Fitting a helical minibinder to a loop of a RidA family protein

An exposed loop that mixes acidic, polar and hydrophobic residues poses an awkward chemical problem. A binder has to cover its nonpolar patches while accommodating nearby charges and replacing the hydrogen bonds that the backbone would otherwise make with water. Such a loop formed most of the site on this target, a RidA family protein from Bacteroidota.

The target sequence was: MVRIALFGLLIGSSILNSCNNADNTKSTAESERKNTDTLAYFNLRPALEKEYGYTHAVKIGDDLKISGAVSMNESGVIVAPGDMEQQMKNCYSDLETILQHYGYTFDDVVVENIYTTNMADFIKVSGFRNTIYKKQFPTGTWLEVKGLAVSGQLIEIDMEAHKTK

The starting binder, 78 residues long, was: LEELIKELKKMAKELKKEFDKILAAEKKALKKAKSEEEKAEIRKAFRPIFEVVNDELAVVMEMLKEAEEELEELKRRQ

In silico complex, binder last:
């Protein structure tokens, strides 16, 4: 168990003595910005993620980075084989669960990347995303790929989210 | 063609039921597990069993998609 015992320090508490003459002292005006970039990891499926060597999400300050969601169950088995639309919906269900864990919503998503083995089939069902993004579509890329990591996988979706203070 | 679609839907339904039976068997085995290591071994043992059913279901779902597209095309031409 690692406690975060180190804080970013506010420096410049008192007016420090100048070293020398009237103008040779510089108070070091260090950024008052605290070093608060803590890492808050989340495992959606801890045993599977340990087996395959990844973590599904990490929050770094106000930035959230999310590994690609896959339509699979706790055993790493594809759910809805042969069904692009249902696999896409299952990805968004997992992404929503991850976002909710951190108190984020799809409105906080700023990057969405979509990887698919069949772009034409994905495009036919991509209108579902109008129900996901209600204010602003995120930045993103759609790529057709030769294959994905799990046999029977048709689509993978990753995300980055950000909250402004 | 409509009869083929009905038969493919029946096959898909039966395969989904088979998947659910395997899922229930896995859940039962996981409840008896005494460690996270044993749970991981159980999940690994069930994975190929699930994959057999999923491979069959993927074929059926692709055939169903193709058959439904063909039927819709024929109806447009009438």
């Amino acid at each position: 168990m690692v406690r975060i015992a180190l804080f970013g320090l506010l420096i410049g508490s008192s007016i420090l003595n100048s070293c020398n003459n009237a103008d040779n002292t510089k108070s070091t005006a260090e950024s008052e910005r605290k070093n608060t970039d803590t890492l808050a990891y989340f495992n959606l499926r801890p045993a599977l993620e340990k087996e395959y060597g990844y973590t599904h999400a990490v929050k770094i300050g106000d930035d959230l980075k999310i590994s690609g969601a896959v339509s699979m169950n706790e055993s790493g088995v594809i759910v809805a084989p042969g069904d692009m639309e249902q696999q896409m919906k299952n990805c968004y269900s997992d992404l929503e669960t991850i976002l909710q864990h951190y108190g984020y919503t799809f409105d906080d998503v700023v990057v969405e990347n979509i990887y698919t083995t069949n772009m034409a089939d994905f495009i036919k069902v991509s209108g579902f995303r109008n129900t996901i993004y209600k204010k602003q579509f995120p930045t993103g890329t759609w790529l057709e790929v030769k294959g994905l990591a799990v046999s029977g996988q048709l689509i993978e979706i990753d995300m980055e989210a950000h909250k402004t203070k | 063609l409509e009869e083929l679609i009905k038969e493919l839907k029946k096959m898909a339904k039966e395969l989904k039921k088979e998947f659910d039976k395997i899922l229930a068997a896995e859940k039962k085995a996981l409840k008896k597990a005494k460690s996270e290591e044993e749970k991981a071994e159980i999940r690994k043992a069930f994975r190929p069993i699930f994959e057999v059913v999923n491979d069959e279901l993927a074929v059926v779902m692709e055939m169903l998609k193709e058959a439904e597209e063909e039927l819709e095309e024929l109806k447009r031409r009438q």

All structures and binding outcomes described here came from computation, not measurement.

The loop ran from the target's Asn73 to Asp83, and the binder laid two helices against it. From the first, Phe19 touched target Val77 and Glu26 hydrogen bonded to Ser75. Along the second, Arg43 lay against target Glu74 and Ser75, Phe50 against Val77, Leu57 against Pro81 and Met61 against Gly82. Binder Arg47 and Asn54 hydrogen bonded to the loop's backbone. Outside the loop, Arg47 and Lys65 formed salt bridges with the target's Glu51 and Asp121, respectively. Each round altered the binder and was compared with the parent sequence, the best design up to that point.

Round 1 made the change N54E, and predicted affinity decreased sharply. Asn54, on the second helix, had hydrogen bonded to the backbone of target Ile78 and rested on Pro81. With glutamate, no reliable pose emerged. An amide can both donate and accept hydrogen bonds, whereas a carboxylate only accepts, so the longer, charged side chain probably could not serve the same stretch of backbone.

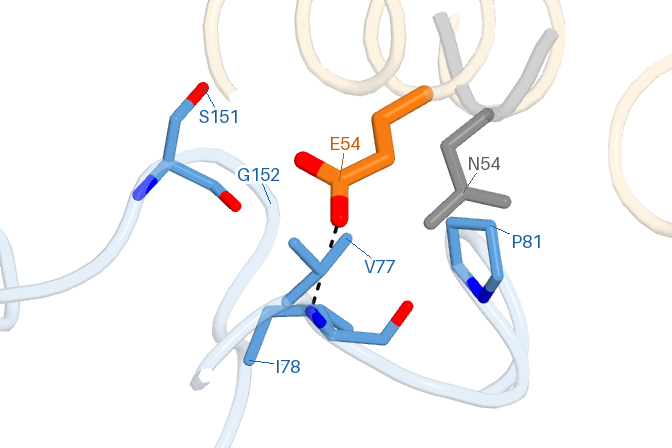
N54E near target Val77, Ile78 and Pro81, with the old side chain in gray, the new one in orange and target residues in blue. In every panel, a dashed line is a polar contact in that particular model; the description keeps to bonds found in a majority of the models.

In round 2, F50E was strongly disfavored by the calculation. Phe50 had covered target Val77, and without it the binder could not be placed with confidence. The likely cost was exchanging a broad nonpolar ring for a charge that prefers water.

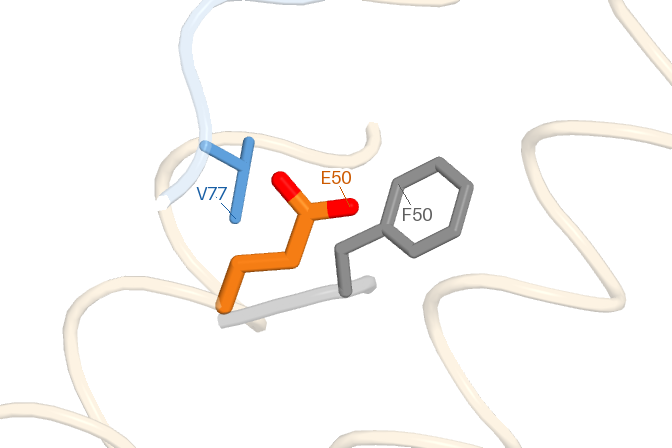
F50E beside target Val77.

Round 3 tested L57K, which left predicted affinity essentially unchanged. Lysine leaned on target Pro81 as leucine had, presumably using the hydrocarbon part of its side chain. A salt bridge also appeared between binder Glu69 and target Lys124, with no net benefit. The parent sequence was kept.

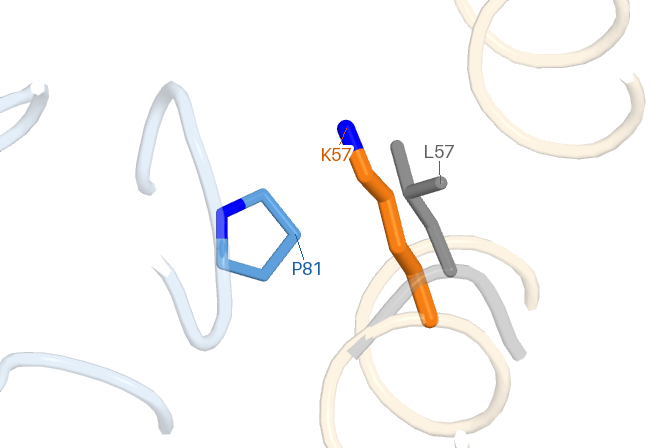
L57K beside target Pro81.

Round 4 combined L23D with L57E, and the variant was expected to be a stronger binder. Leu23, on the first helix, had only grazed target Asn73, whereas aspartate hydrogen bonded to it. Glu57 maintained the contact with target Pro81. Elsewhere, binder Lys16 formed a salt bridge with target Asp83, Phe19 reached Val79 and Met61 reached Asp83. The new hydrogen bond was a plausible source of the gain, although the two changes were not tested singly. Both entered the parent sequence.

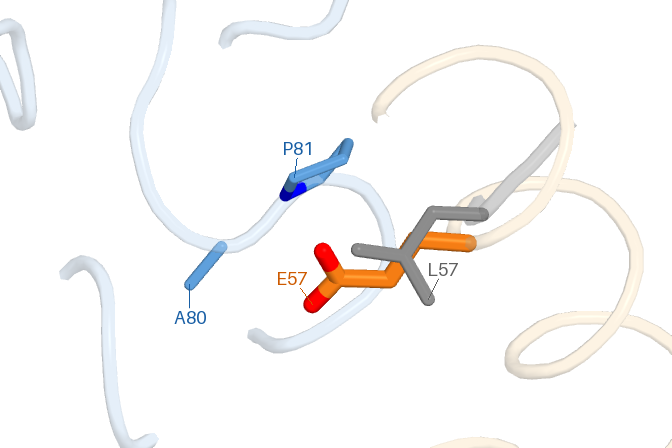
L57E, one of the paired changes, with target Ala80 and Pro81.

With E7R in round 5, the design was far inferior by the score. Glu7, early in the first helix, had made no persistent contact with the target, yet the arginine variant yielded no dependable pose. Reversing a charge can disturb a helix or the binder's overall electrostatics, but the contacts did not explain this result.

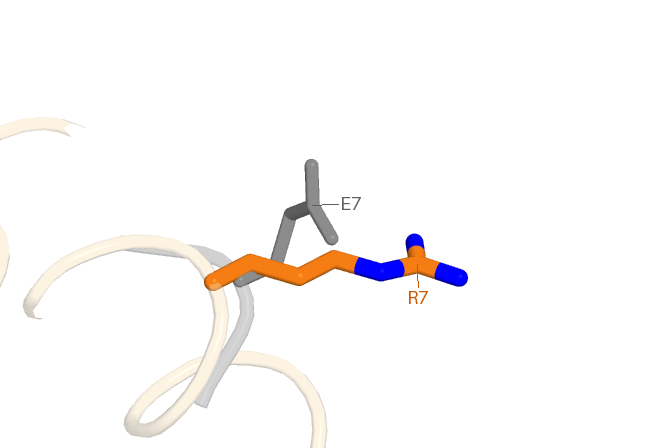
E7R laid onto the earlier design's pose, with no target residue close enough to draw.

Round 6 introduced D23S, and predicted affinity decreased. Aspartate's hydrogen bond to target Asn73 disappeared, and serine found no lasting partner, perhaps because it was too short. The binder's Lys16 also lost target Asp83, and Phe19 lost Val77. This suggested that Asp23 helped seat the first helix as a whole.

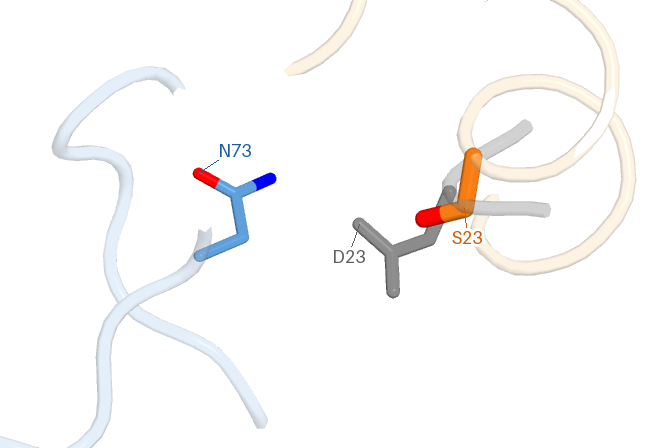
D23S beside target Asn73.

Round 7 applied F50E to the updated parent sequence, and the result was expected to be a much weaker binder. Again, removing the ring from target Val77 left no trustworthy pose. The contacts acquired in round 4 apparently could not compensate.

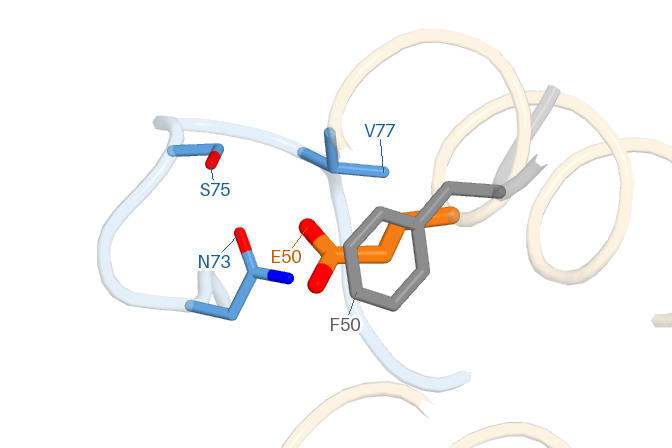
F50E laid onto the earlier design's pose, near target Asn73, Ser75 and Val77.

The change in round 8, E51V, was disfavored by the calculation. This position on the binder's second helix had no stable target contact with either side chain. Nevertheless, binder Lys16, Phe19 and Asp23 lost their respective contacts with target Asp83, Val77 and Asn73. Valine is a relatively poor helix former and might have shifted how the helices sat together, but any such effect was indirect.

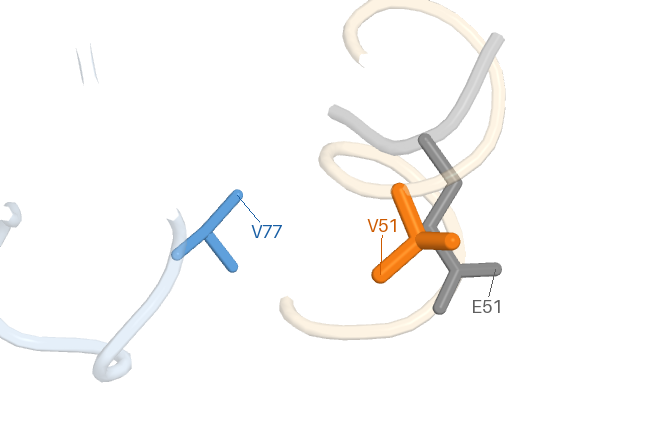
E51V in the vicinity of target Val77.

K16N, in round 9, was inferior by the score. Lys16 had reached from the first helix to target Asp83, while the shorter, neutral asparagine held no consistent contact. With no other contact lost, the simplest reading was that the salt bridge itself contributed.

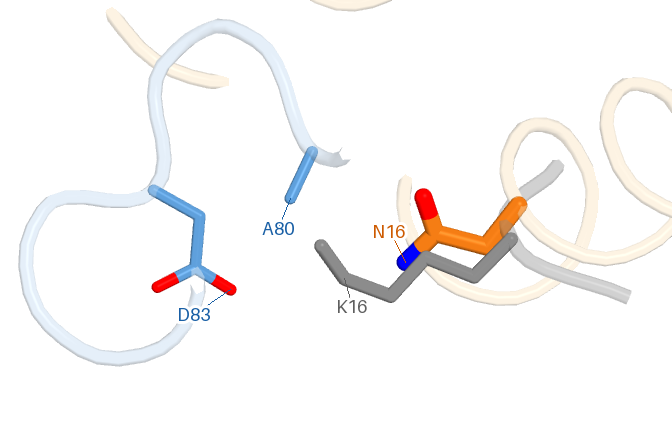
K16N with target Ala80 and Asp83.

Round 10 paired F50E with E73A, and predicted affinity fell steeply. The binder's Glu73, late in the second helix, had not engaged the target, whereas Phe50 had covered Val77. No convincing pose was found. Since F50E alone had behaved the same way, little could be learned about the alanine.

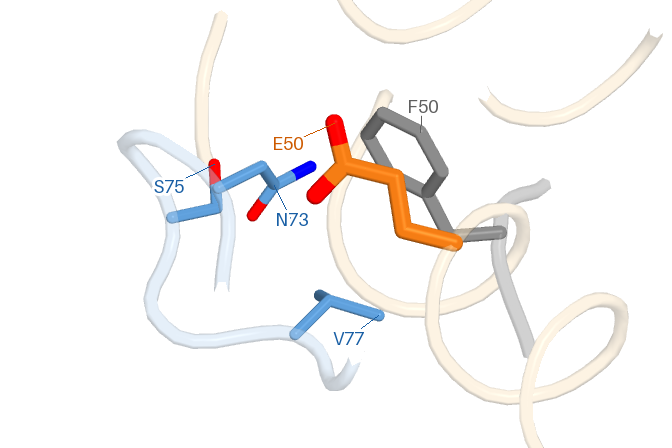
F50E laid onto the earlier design's pose, with target Asn73, Ser75 and Val77.

Round 11 brought together A58I and K65E, both on the second helix, and was heavily disfavored by the calculation. Ala58 had scarcely reached target Pro81, while isoleucine pressed against Pro81, Ser151 and Gly152. Lys65 had paired with target Asp121, but glutamate gave up that bridge and merely brushed Asn118. Binder Asn54 shifted its packing from target Pro81 to Val77, Phe19 lost Val77, and Asp23 lost Asn73. Either the added bulk or the reversed charge could have displaced the binder, and this round could not separate them.

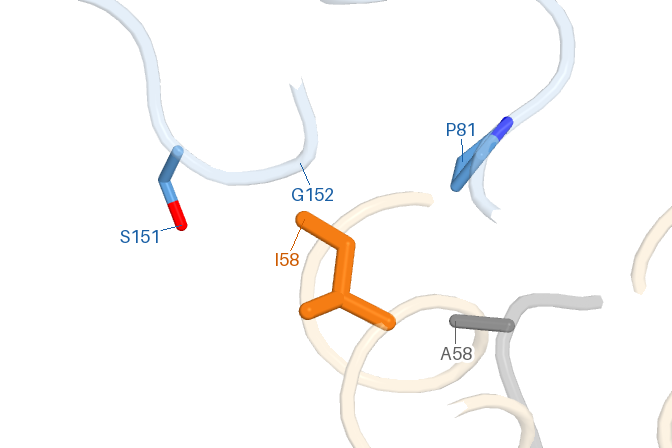
A58I against target Pro81, Ser151 and Gly152.

In round 12 the change was E26L, and predicted affinity increased. Glu26, on the first helix, had hydrogen bonded to target Ser75, whereas leucine lay against Glu74. Binder Arg43 gained a backbone hydrogen bond with Ser75, and Phe50 extended its packing to the same residue. Removing a negative charge beside the acidic Glu74 may have been worth more than the hydrogen bond surrendered. Leu26 was carried forward in the parent sequence.

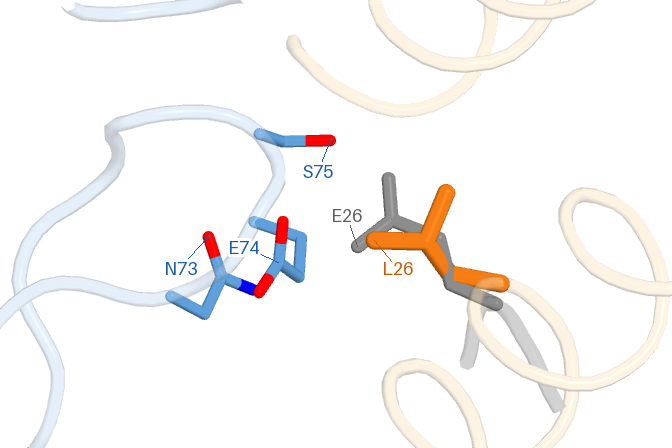
E26L with target Asn73, Glu74 and Ser75.

Round 13 joined A29L to F50E, giving a design expected to be a far weaker binder. Position 29, on the first helix, had no sustained target contact before or after. This time Glu50 could be placed, hydrogen bonding to target Asn73 and Ser75 while still touching Val77. Binder Arg43 exchanged its backbone hydrogen bond with Ser75 for a bond to the backbone of Glu74, and Asn54 gained contact with Val77. In light of the earlier rounds, the new polar bonds probably did not repay the loss of the ring.

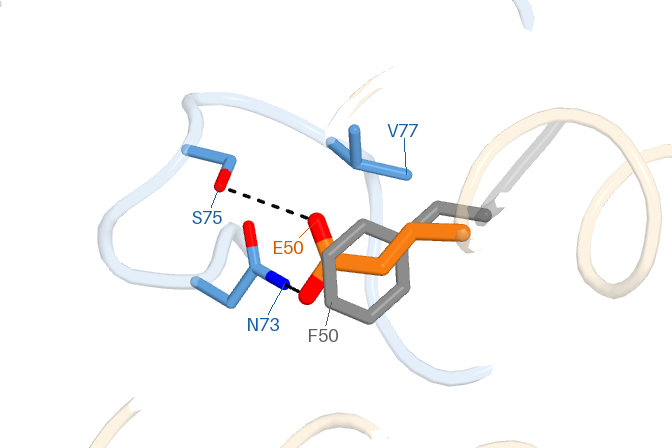
F50E among target Asn73, Ser75 and Val77.

F50E and E56I, combined in round 14, were markedly inferior by the score. Position 56, on the second helix, stayed out of steady contact with the target. Glu50 again bonded to target Asn73 and Ser75 and touched Val77, as did Asn54. However, binder Lys16 and Met61 both lost target Asp83, and Arg43 lost its backbone bond with Ser75. Glu50 was the likelier cause, though a contribution from Ile56 could not be excluded.

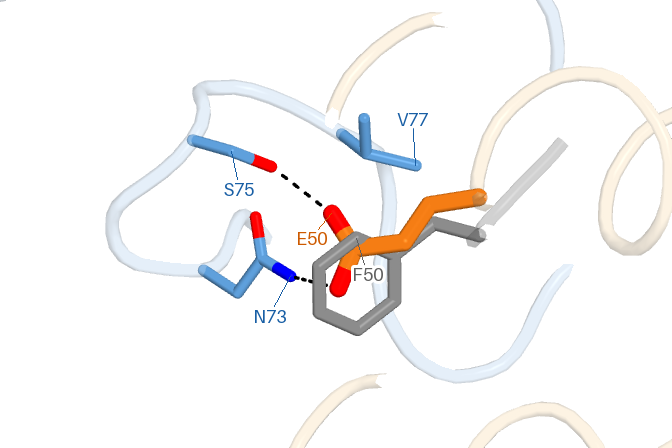
F50E, made alongside E56I, with target Asn73, Ser75 and Val77.

Round 15 tried F50H, and predicted affinity decreased greatly. Histidine kept contact with target Val77 and hydrogen bonded to Asn73, but it no longer packed against Ser75, and Arg43's backbone bond there vanished. Binder Asn54 and Ala58 picked up contacts with target Val77 and Pro81, respectively. A smaller, polar ring was evidently insufficient, which pointed to phenylalanine's size and hydrophobicity as the useful properties.

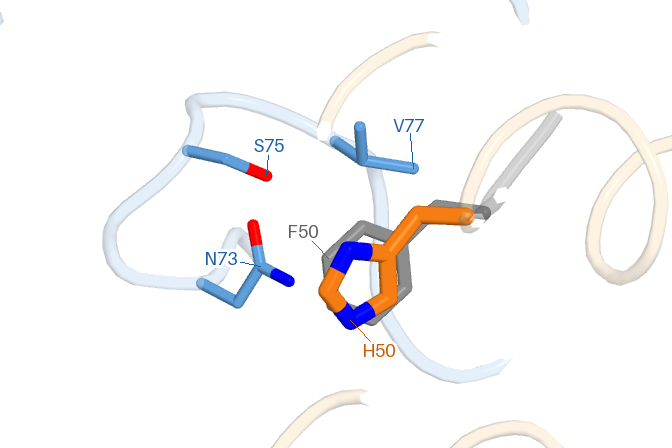
F50H among target Asn73, Ser75 and Val77.

In round 16, L26S was about level with the parent sequence by the score. Serine traded leucine's packing on target Glu74 for a hydrogen bond to Ser75, while binder Phe19 lost Val77 and Arg43 lost its backbone bond with Ser75. Since two such different neutral residues performed alike, the gain in round 12 probably owed more to removing glutamate than to leucine's packing. Leu26 was retained.

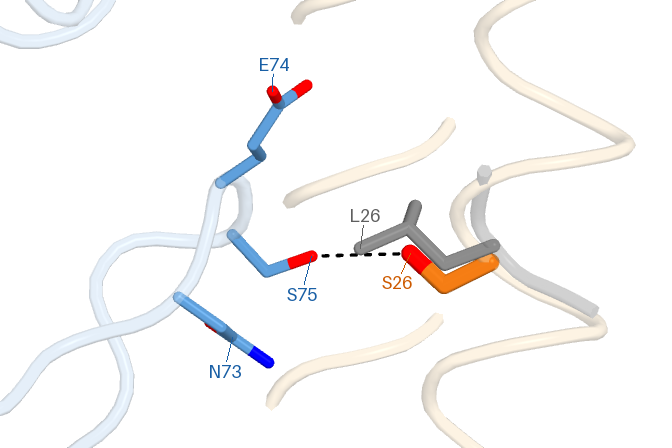
L26S with target Asn73, Glu74 and Ser75.

The best design overall came from round 12 and carried L23D, E26L and L57E. It had a confidently modelled interface and was expected to be a much stronger binder than the starting design.

Its sequence was: LEELIKELKKMAKELKKEFDKIDAALKKALKKAKSEEEKAEIRKAFRPIFEVVNDEEAVVMEMLKEAEEELEELKRRQ

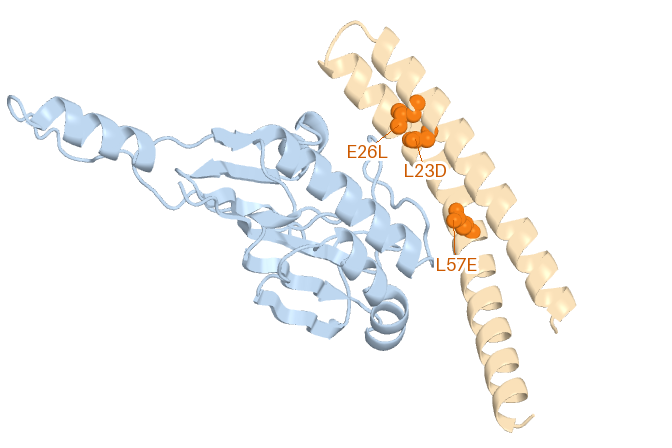
The final complex, with the target in pale blue, the binder in pale orange and side chains that differ from the start as orange spheres.

For this target, the predictions favored a large hydrophobic ring at binder position 50, covering target Ser75 and Val77, and an amide at position 54 to meet the backbone of Ile78. Around that center they favored Asp23 facing target Asn73, Lys16 reaching Asp83, and a neutral residue at position 26 beside Glu74. Position 57 appeared permissive, with leucine, lysine and glutamate all able to rest on target Pro81.

The modelled interface also included binder Phe19 on target Val77 and Val79, Leu30 on Glu74, Arg43 and Arg47 at Ser75, and Met61 on Gly82 and Asp83. Arg47 paired with target Glu51 and Lys65 with Asp121, while binder Glu69 sat near the like charge of Asp121. None of these positions was varied alone.

The predictions argued against glutamate or histidine at binder position 50, even when they made new hydrogen bonds, against glutamate at 54, and against combining a bulkier residue at 58 with an acid at 65. They also favored keeping the binder's Glu7 and Glu51 over the replacements tried, although neither held a steady contact with the target.